# Tuning a minibinder against a Helicobacter phosphatase

A tyrosine in a proline-tyrosine-threonine-phenylalanine loop is the landmark of this site on our target, a protein-tyrosine-phosphatase from Helicobacter. Facing it is a 73-residue minibinder.

Target sequence: MSAPQSLLFLCLGNICRSMLARGIALELIQKQQLNLKVDGAGISNYHEGEHAHPPIIALAKRHGIDLTPFKSKPITQNLANRHDWIIAMDTSNVKSLGTLGITHPHIYKLGDFGLGGVDIPDPYTFTQEKDLEHVYDLIYQCVTHLLKSCHA

Starting binder sequence: MSEREEFLKDPEARRYYIRRFMRLLRRYRRDLDPGRYEWLKRRMRKKERSGDDEKAFYLYEQFREMIRRLERN

Predicted structure:
């Protein structure tokens, strides 16, 4: 399968980075009328059932993106199997899949798309708006490149 | 003994650290992003009720990092 039909965005808690990536991707998919499904998951179940972290909801809203419909869930082998590509936020996420015994033929880092493989910083403890905006900008740039890779 | 070991092994130490969390949370309420105070408070109360001491310590530790960031600015 050279072009995916579904993407699963993965971070540690599924309340910050993967929520942003999912929301940005969904908006761009709708604007570009792409036939691509997106979802999110976390390495941990720590926040299972929670909405995105409040400052992340506010950040996304400033950019016209509504994260309130989404809830955190942990990744499982079954969830991974239902997606064509797994898009992790950092190297630690990828290593953690291995520790959990979850396998998948197409695991990538979001930073592989447009930013030379950089890790996306975890904004959970960030307290400054400029630092949150920087994370948003990194994710937006990478998702833009990712979607071009998905339908080229 | 590390804070983590005290928190996980000693119920009285755990109670002390959770009370400290609540006091610090109130102290820094105005410095936190909108909604974060109530979110942290609710999450710690939930972990306390469920007896999930590992997750309670994680929340305490992450909150300590938030405080360190606020104090650096």
């Amino acid at each position: 399968m050279s072009a995916p039909q579904s993407l699963l965005f993965l971070c540690l808690g599924n309340i910050c980075r993967s929520m942003l990536a999912r929301g940005i991707a969904l908006e761009l998919i709708q604007k570009q009328q792409l036939n691509l499904k997106v979802d999110g998951a976390g390495i941990s179940n720590y926040h299972e059932g929670e909405h995105a972290h409040p400052p992340i909801i506010a950040l996304a809203k400033r950019h016209g993106i509504d994260l309130t419909p989404f809830k955190s869930k942990p990744i499982t082998q079954n969830l991974a199997n239902r997606h064509d590509w797994i898009i992790a936020m950092d190297t630690s996420n990828v290593k953690s899949l291995g520790t959990l015994g979850i396998t998948h033929p197409h695991i990538y880092k979001l930073g592989d798309f447009g930013l030379g493989g950089v890790d996306i910083p975890d904004p959970y403890t960030f307290t400054q708006e400029k630092d949150l905006e920087h994370v948003y900008d990194l994710i937006y740039q990478c998702v833009t490149h990712l979607l071009k890779s998905c339908h080229a | 003994m590390s804070e983590r070991e005290e928190f996980l092994k000693d119920p009285e130490a755990r109670r002390y650290y959770i009370r400290r969390f609540m006091r610090l949370l109130r102290r820094y309420r105005r410095d936190l992003d909108p909604g974060r105070y109530e979110w942290l408070k609710r999450r710690m109360r939930k972990k306390e009720r469920s007896g999930d001491d590992e997750k309670a310590f994680y929340l305490y530790e992450q909150f300590r990092e938030m405080i360190r960031r606020l104090e650096r600015n």

All structures and binding changes here are computed predictions, not measurements.

That tyrosine is the target's Tyr124, whose loop continues through Thr125, Phe126, Thr127 and Gln128. Another target loop carries Asn45, Tyr46, His47, Glu50 and His53, and leads into a helix at Pro54 and Pro55. The binder meets this surface mainly with helices 3 and 4. Each trial mutates the baseline, meaning the best binder so far, and is compared with it.

## Helix 4 and the target's Tyr124 loop

Trial 1. How does Arg69Val change binding to the target?

Prediction: It sharply erodes binding. Arg69, on binder helix 4, hydrogen-bonds to the target's Thr125 and lies against Thr125 and Phe126. With valine, the binder has no reliable placement. A short, nonpolar side chain probably cannot replace arginine's reach or its hydrogen bonding.

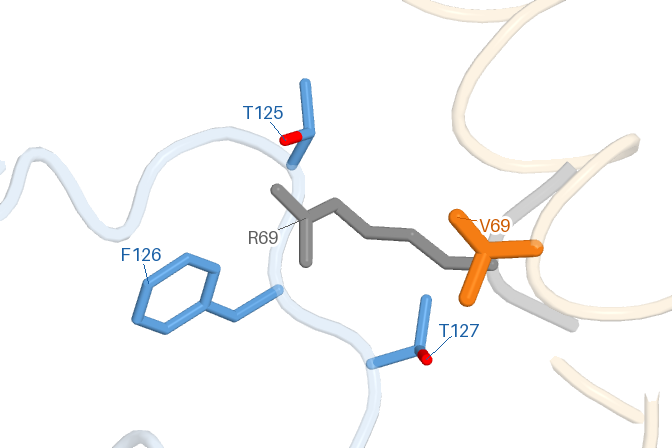
Arg69Val overlaid on the baseline pose near target Thr125, Phe126 and Thr127, with the old side chain gray, the new one orange and target residues blue. Each close-up shows one of several predicted models, with close polar atoms joined by dashes; the text counts only contacts that most of the models share.

Trial 2. What does Lys46Met/Met66Leu do to binding?

Prediction: It greatly weakens binding. The binder's Lys46, on helix 3, only grazes target Glu50, while Met66, on helix 4, rests on target Tyr124 and Thr125. The variant finds no convincing docking position. The lost charge, the branched leucine or both could be responsible.

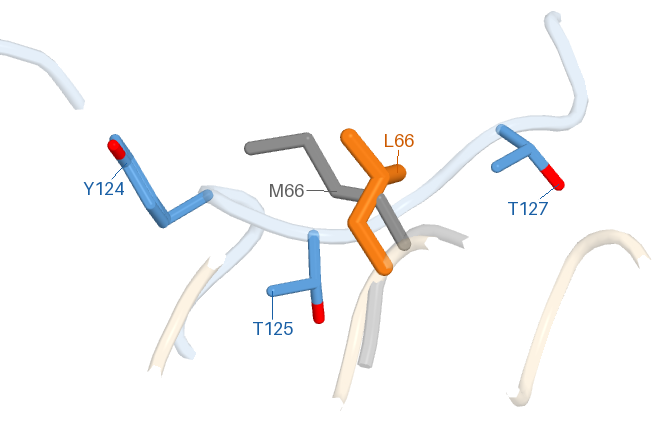
Met66Leu beside target Tyr124, Thr125 and Thr127.

## Around the target's Pro55 and Tyr124

Trial 3. Is Asp33Thr/Lys46Thr affinity-enhancing, affinity-reducing or affinity-neutral?

Prediction: Affinity-reducing. Asp33, in the binder loop before helix 3, leans on target Pro55, and the binder's Lys46 sits at the fringe of target Glu50. With both threonines, the binding arrangement becomes uncertain. This pair and the previous one both remove Lys46, but neither isolates its effect.

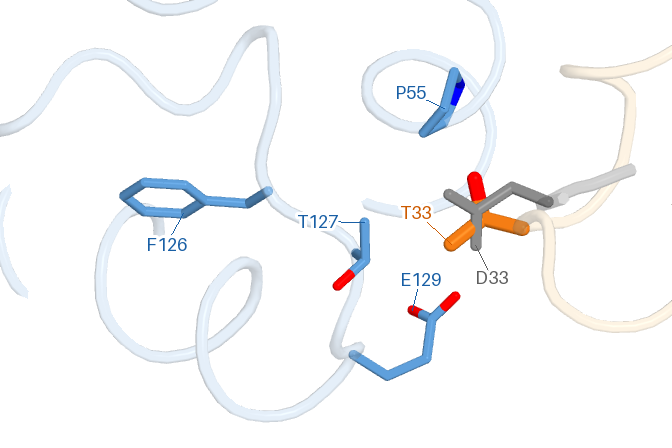
Asp33Thr with target Pro55, Phe126 and Thr127.

Trial 4. Would swapping the baseline for Arg36Gly/Lys47Ile improve our hit?

Prediction: No, a large setback. On binder helix 3, Arg36 hydrogen-bonds to target His53 and the backbone of Tyr124 and Phe126, linking the target's loops. The binder's Lys47 lies against target Tyr46. The variant cannot be placed with confidence. Glycine removes the linking side chain and may loosen the helix, though isoleucine could share the blame.

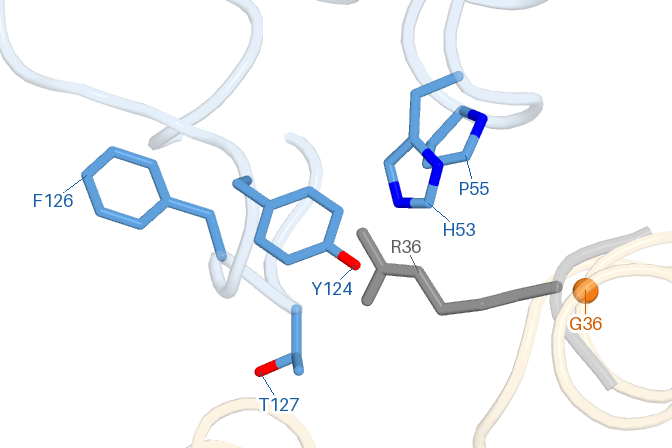
Arg36Gly overlaid on the baseline pose, with target His53, Tyr124 and Phe126.

Trial 5. Does Gln62Lys give better affinity than the baseline has?

Prediction: No, about equal affinity. Like glutamine, lysine at this helix 4 position lies along target Tyr124 and Thr125. Elsewhere, binder Tyr58 gains contact with target Tyr124, while binder Arg36 loses its hydrogen bond to that residue's backbone and binder Arg42 loses its salt bridge to target Glu50. These shifts may cancel, and the starting design remains the baseline.

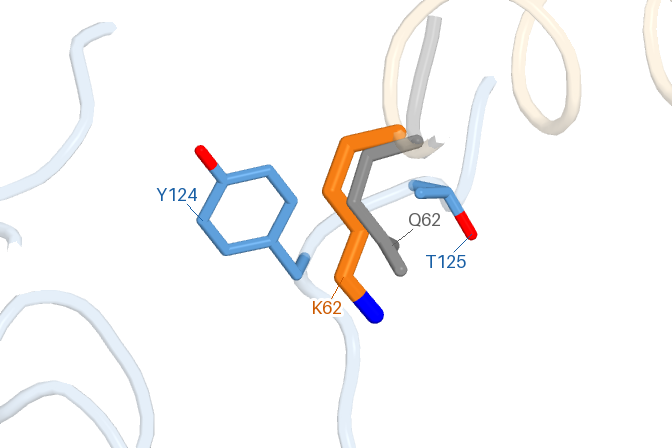
Gln62Lys beside target Tyr124 and Thr125.

## The start of helix 3 and its approach loop

Trial 6. How does Gly35Phe/Trp39Asn change binding?

Prediction: It severely erodes binding. The binder's loop residue Gly35 just brushes target Pro54, but Trp39, on helix 3, nestles among target Ile15, His47, His53, Pro54 and Tyr124. No dependable complex emerges for the variant. A small, polar asparagine is unlikely to fill the indole's space, and replacing a flexible glycine may also strain the loop.

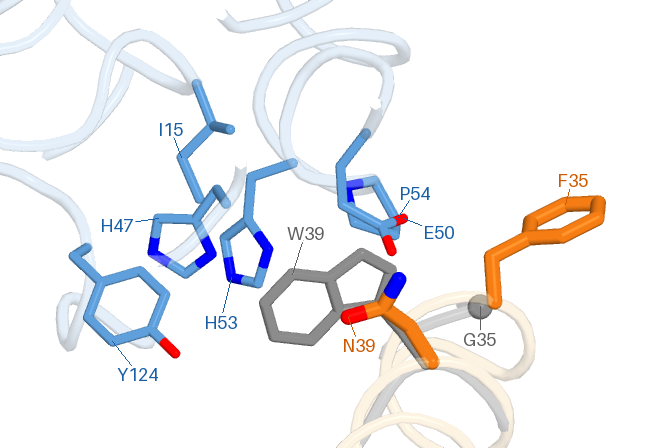
Gly35Phe/Trp39Asn overlaid on the baseline pose, with target Ile15, His47, His53, Pro54 and Tyr124.

Trial 7. What does Asp33Asn do to binding?

Prediction: It strengthens binding. Both side chains rest against target Pro55, so the contacts do not explain the gain. Asparagine keeps aspartate's size and drops its charge, which may be more comfortable beside a nonpolar proline ring. Asp33Asn joins the baseline.

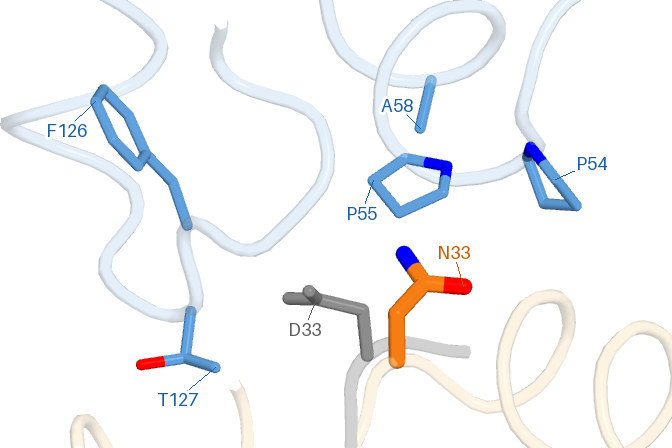
Asp33Asn near target Pro54, Pro55, Phe126 and Thr127.

Trial 8. Does Asn33His/Arg42Tyr count as affinity-enhancing, affinity-reducing or affinity-neutral?

Prediction: Affinity-reducing. Histidine preserves the binder loop's contact with target Pro55. On helix 3, however, tyrosine gives up Arg42's salt bridge to target Glu50 and finds no lasting partner. Losing that bridge was tolerated in trial 5, so the bulk of either new ring may matter instead.

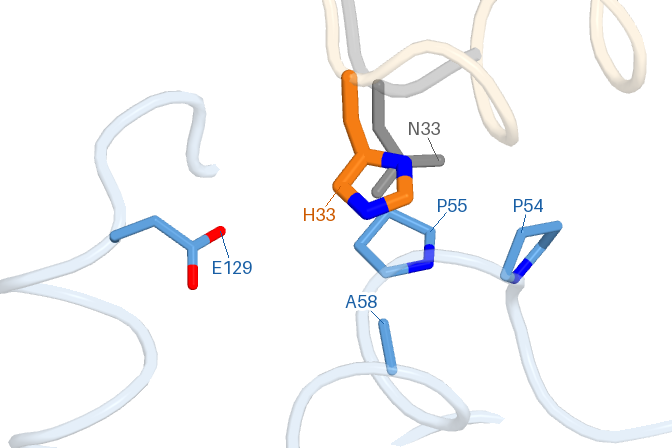
Asn33His near target Pro54, Pro55 and Ala58.

## Between the target's Tyr46 and Tyr124 loops

Trial 9. Would replacing the baseline with Lys55Leu/Gln62Glu improve our hit?

Prediction: No, a major setback. These helix 4 positions face different target loops: Lys55 meets the target's Tyr46, and Gln62 meets its Tyr124 and Thr125. The variant has no well-defined binding position. The pair makes the helix more negative and shortens side chain 55, and either effect might hurt.

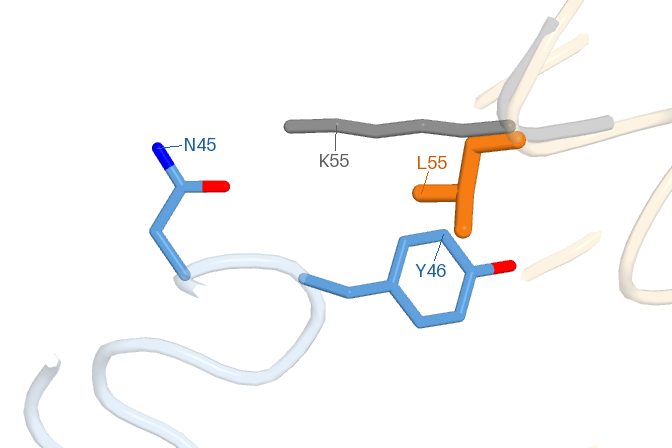
Lys55Leu overlaid on the baseline pose, with target Asn45 and Tyr46.

Trial 10. Does Arg43Glu give the binder better affinity than the baseline?

Prediction: No, far poorer affinity. Arg43, on binder helix 3, forms a salt bridge with target Glu50 and hydrogen-bonds to the target's His47 and Tyr46 backbone. With glutamate, the binder no longer docks convincingly. Repulsion between the new carboxylate and Glu50 is a plausible cause.

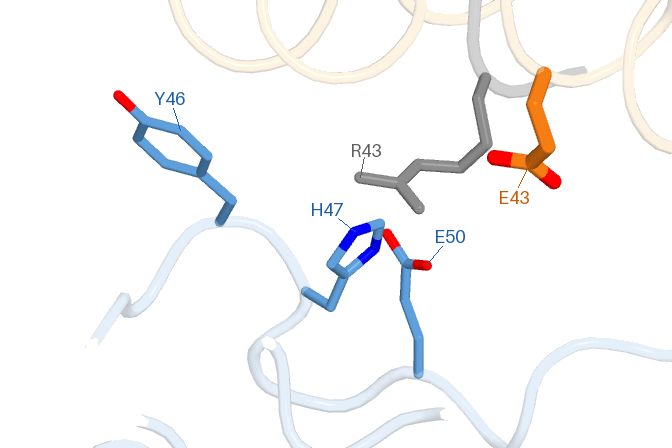
Arg43Glu with target Tyr46, His47 and Glu50.

Trial 11. How does Arg43Ser change binding?

Prediction: It leaves binding about as is. Serine gives up arginine's hydrogen bonds and salt bridge, scarcely reaching target Glu50, and binder Arg42 loses its own bridge to that residue. Arg43's contacts therefore look dispensable, which suggests that glutamate's problem is its negative charge. The baseline keeps arginine.

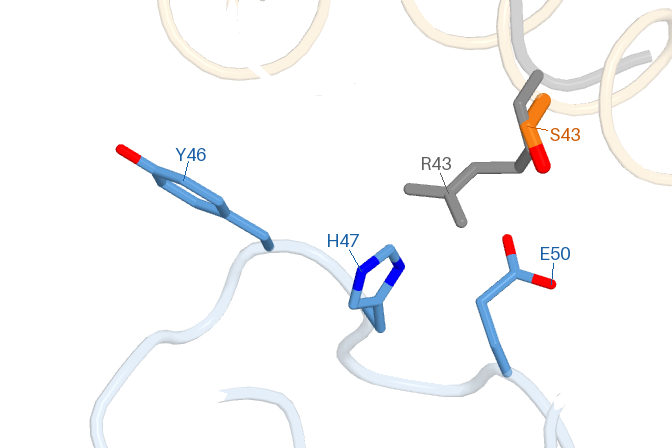
Arg43Ser with target Tyr46, His47 and Glu50.

Trial 12. What does Leu59Met do to binding?

Prediction: Nothing notable; binding holds steady. Leu59, on binder helix 4, only skims target Tyr124, and methionine makes no persistent contact with the target. Exchanging similar hydrophobic side chains at the margin apparently matters little. Leucine stays.

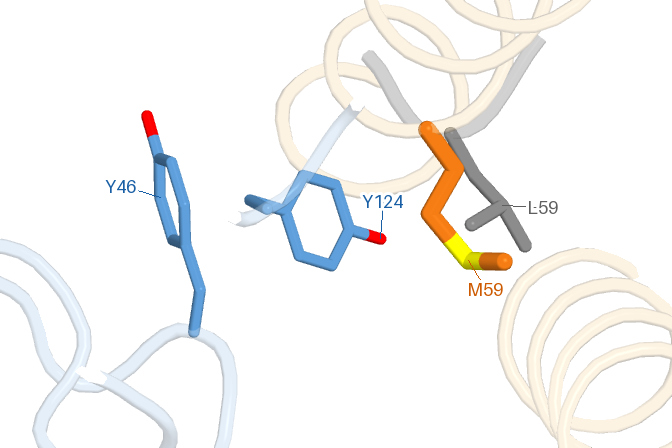
Leu59Met near target Tyr46 and Tyr124.

Trial 13. Is Trp39Val affinity-enhancing, affinity-reducing or affinity-neutral?

Prediction: Strongly affinity-reducing. The binder's tryptophan spans target Ile15, His47, His53, Pro54 and Tyr124, and with valine there is no trustworthy placement. Unlike trial 6, this mutation isolates position 39. Being hydrophobic is evidently not enough, and the site probably needs the indole's broad, flat surface.

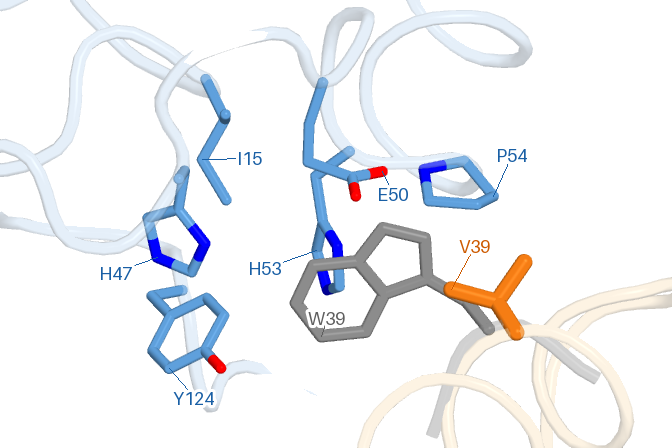
Trp39Val overlaid on the baseline pose, with target Ile15, His47, His53, Pro54 and Tyr124.

## Along helices 3 and 4 to the binder's tail

Trial 14. Would swapping the baseline for Gln62Lys/Met66Ile improve our hit?

Prediction: Yes, an improvement. On helix 4, Lys62 keeps glutamine's contacts with target Tyr124 and Thr125, while Ile66 retains methionine's contact with Thr125 but leaves Tyr124. Binder Arg36 also parts from target Pro55, binder Arg42 from target Glu50, and binder Arg43 from the target's Tyr46 backbone.

These losses do not explain the gain. Gln62Lys alone was neutral on an earlier baseline, which points tentatively to the more rigid isoleucine or to the combination. Both mutations are carried forward.

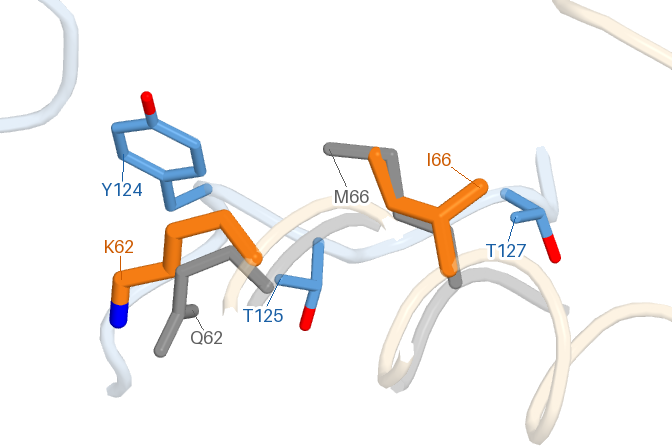
Gln62Lys/Met66Ile beside target Tyr124, Thr125 and Thr127.

Trial 15. Does Lys47Arg/Asn73Gln give better affinity than the baseline has?

Prediction: Yes, better affinity. In this baseline, Lys47 on helix 3 forms a salt bridge with target Glu50. Arginine keeps it and adds a hydrogen bond to the target's Tyr46 backbone. At the binder's tail, Asn73 hardly reaches target Thr127 and Gln128, whereas glutamine hydrogen-bonds to the former and rests against the latter. Extra reach may help at either position, and both mutations enter the baseline.

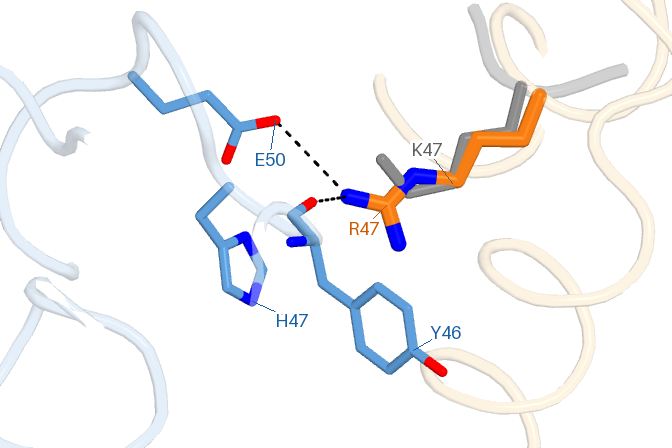
Lys47Arg with target Tyr46, His47 and Glu50.

Trial 16. How does Pro34Phe/Arg69Met change binding?

Prediction: It greatly erodes binding. In the binder loop, Pro34 grazes target Pro54, while phenylalanine settles against target Pro55 and Ala58. On helix 4, methionine loses Arg69's hydrogen bonds to the side chain and backbone of target Thr125 and its contact with Phe126, merely brushing Thr125 and Thr127. Binder Asn33 also stops nestling against target Pro55 and Thr127, and binder Tyr58 leaves target Tyr124. Given trial 1, losing arginine is the likelier cause, although phenylalanine may disturb the loop.

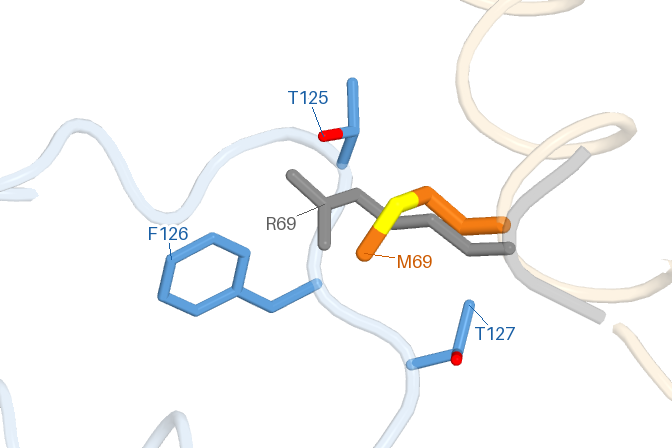
Arg69Met beside target Thr125, Phe126 and Thr127.

Trial 17. What does Lys55Ala do to binding?

Prediction: It weakens binding substantially. Lys55, on binder helix 4, lies across target Asn45 and Tyr46, while alanine reaches only Tyr46. Farther away, binder Asn33 loses its packing and backbone hydrogen bond with target Thr127, and binder Arg36 no longer leans on target His53. Lysine's length or charge may help seat the whole binder, which would also fit the leucine variant in trial 9.

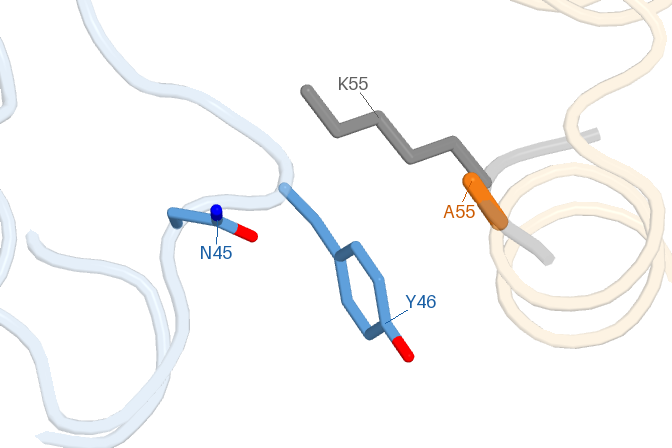
Lys55Ala beside target Asn45 and Tyr46.

Trial 18. Is Gln73Leu affinity-enhancing, affinity-reducing or affinity-neutral?

Prediction: Affinity-neutral. Leucine at the binder's tail keeps the contact with target Gln128 but loses the hydrogen bond to target Thr127. That bond seems to contribute little, or nonpolar contact compensates for it. Glutamine stays.

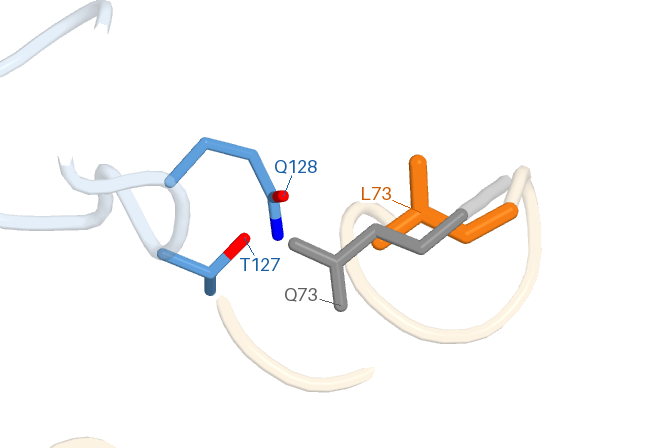
Gln73Leu beside target Thr127 and Gln128.

## The whole interface

The best design comes from trial 15 and carries Asp33Asn/Lys47Arg/Gln62Lys/Met66Ile/Asn73Gln. It is predicted to bind far better than the starting design, with a confidently modelled interface.

Final binder sequence: MSEREEFLKDPEARRYYIRRFMRLLRRYRRDLNPGRYEWLKRRMRKRERSGDDEKAFYLYEKFREIIRRLERQ

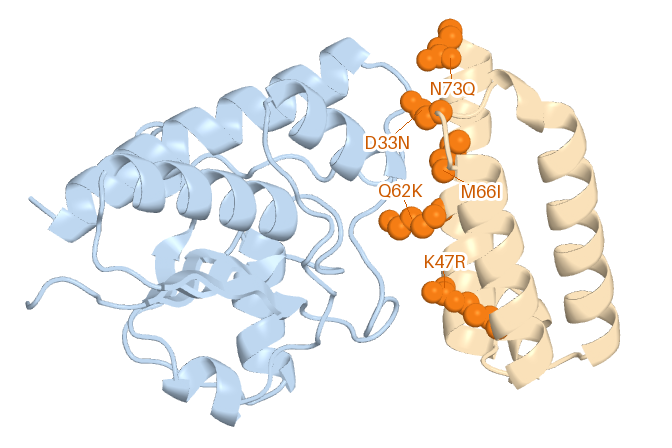
The final complex, with the target pale blue, the binder pale orange and side chains that differ from the start as orange spheres.

The predictions favor a binder that engages both the Tyr46 and Tyr124 loops of the target. Single mutations make the clearest case for a broad aromatic at binder position 39, among target Ile15, His47, His53 and Pro54; a hydrogen-bonding arginine at 69, against target Thr125; and a long, positive lysine at 55, across target Asn45 and Tyr46. The binder's Arg36 links the loops and also looks worth keeping, though it was changed only in a pair.

Around these anchors, the predictions favor neutral asparagine over aspartate at binder position 33, Lys62 together with Ile66, and Arg47 together with Gln73. They tolerate serine at 43, methionine at 59 and leucine at 73. They argue against shrinking the anchors, replacing their charged ends with nonpolar groups, or placing a negative charge opposite the target's Glu50.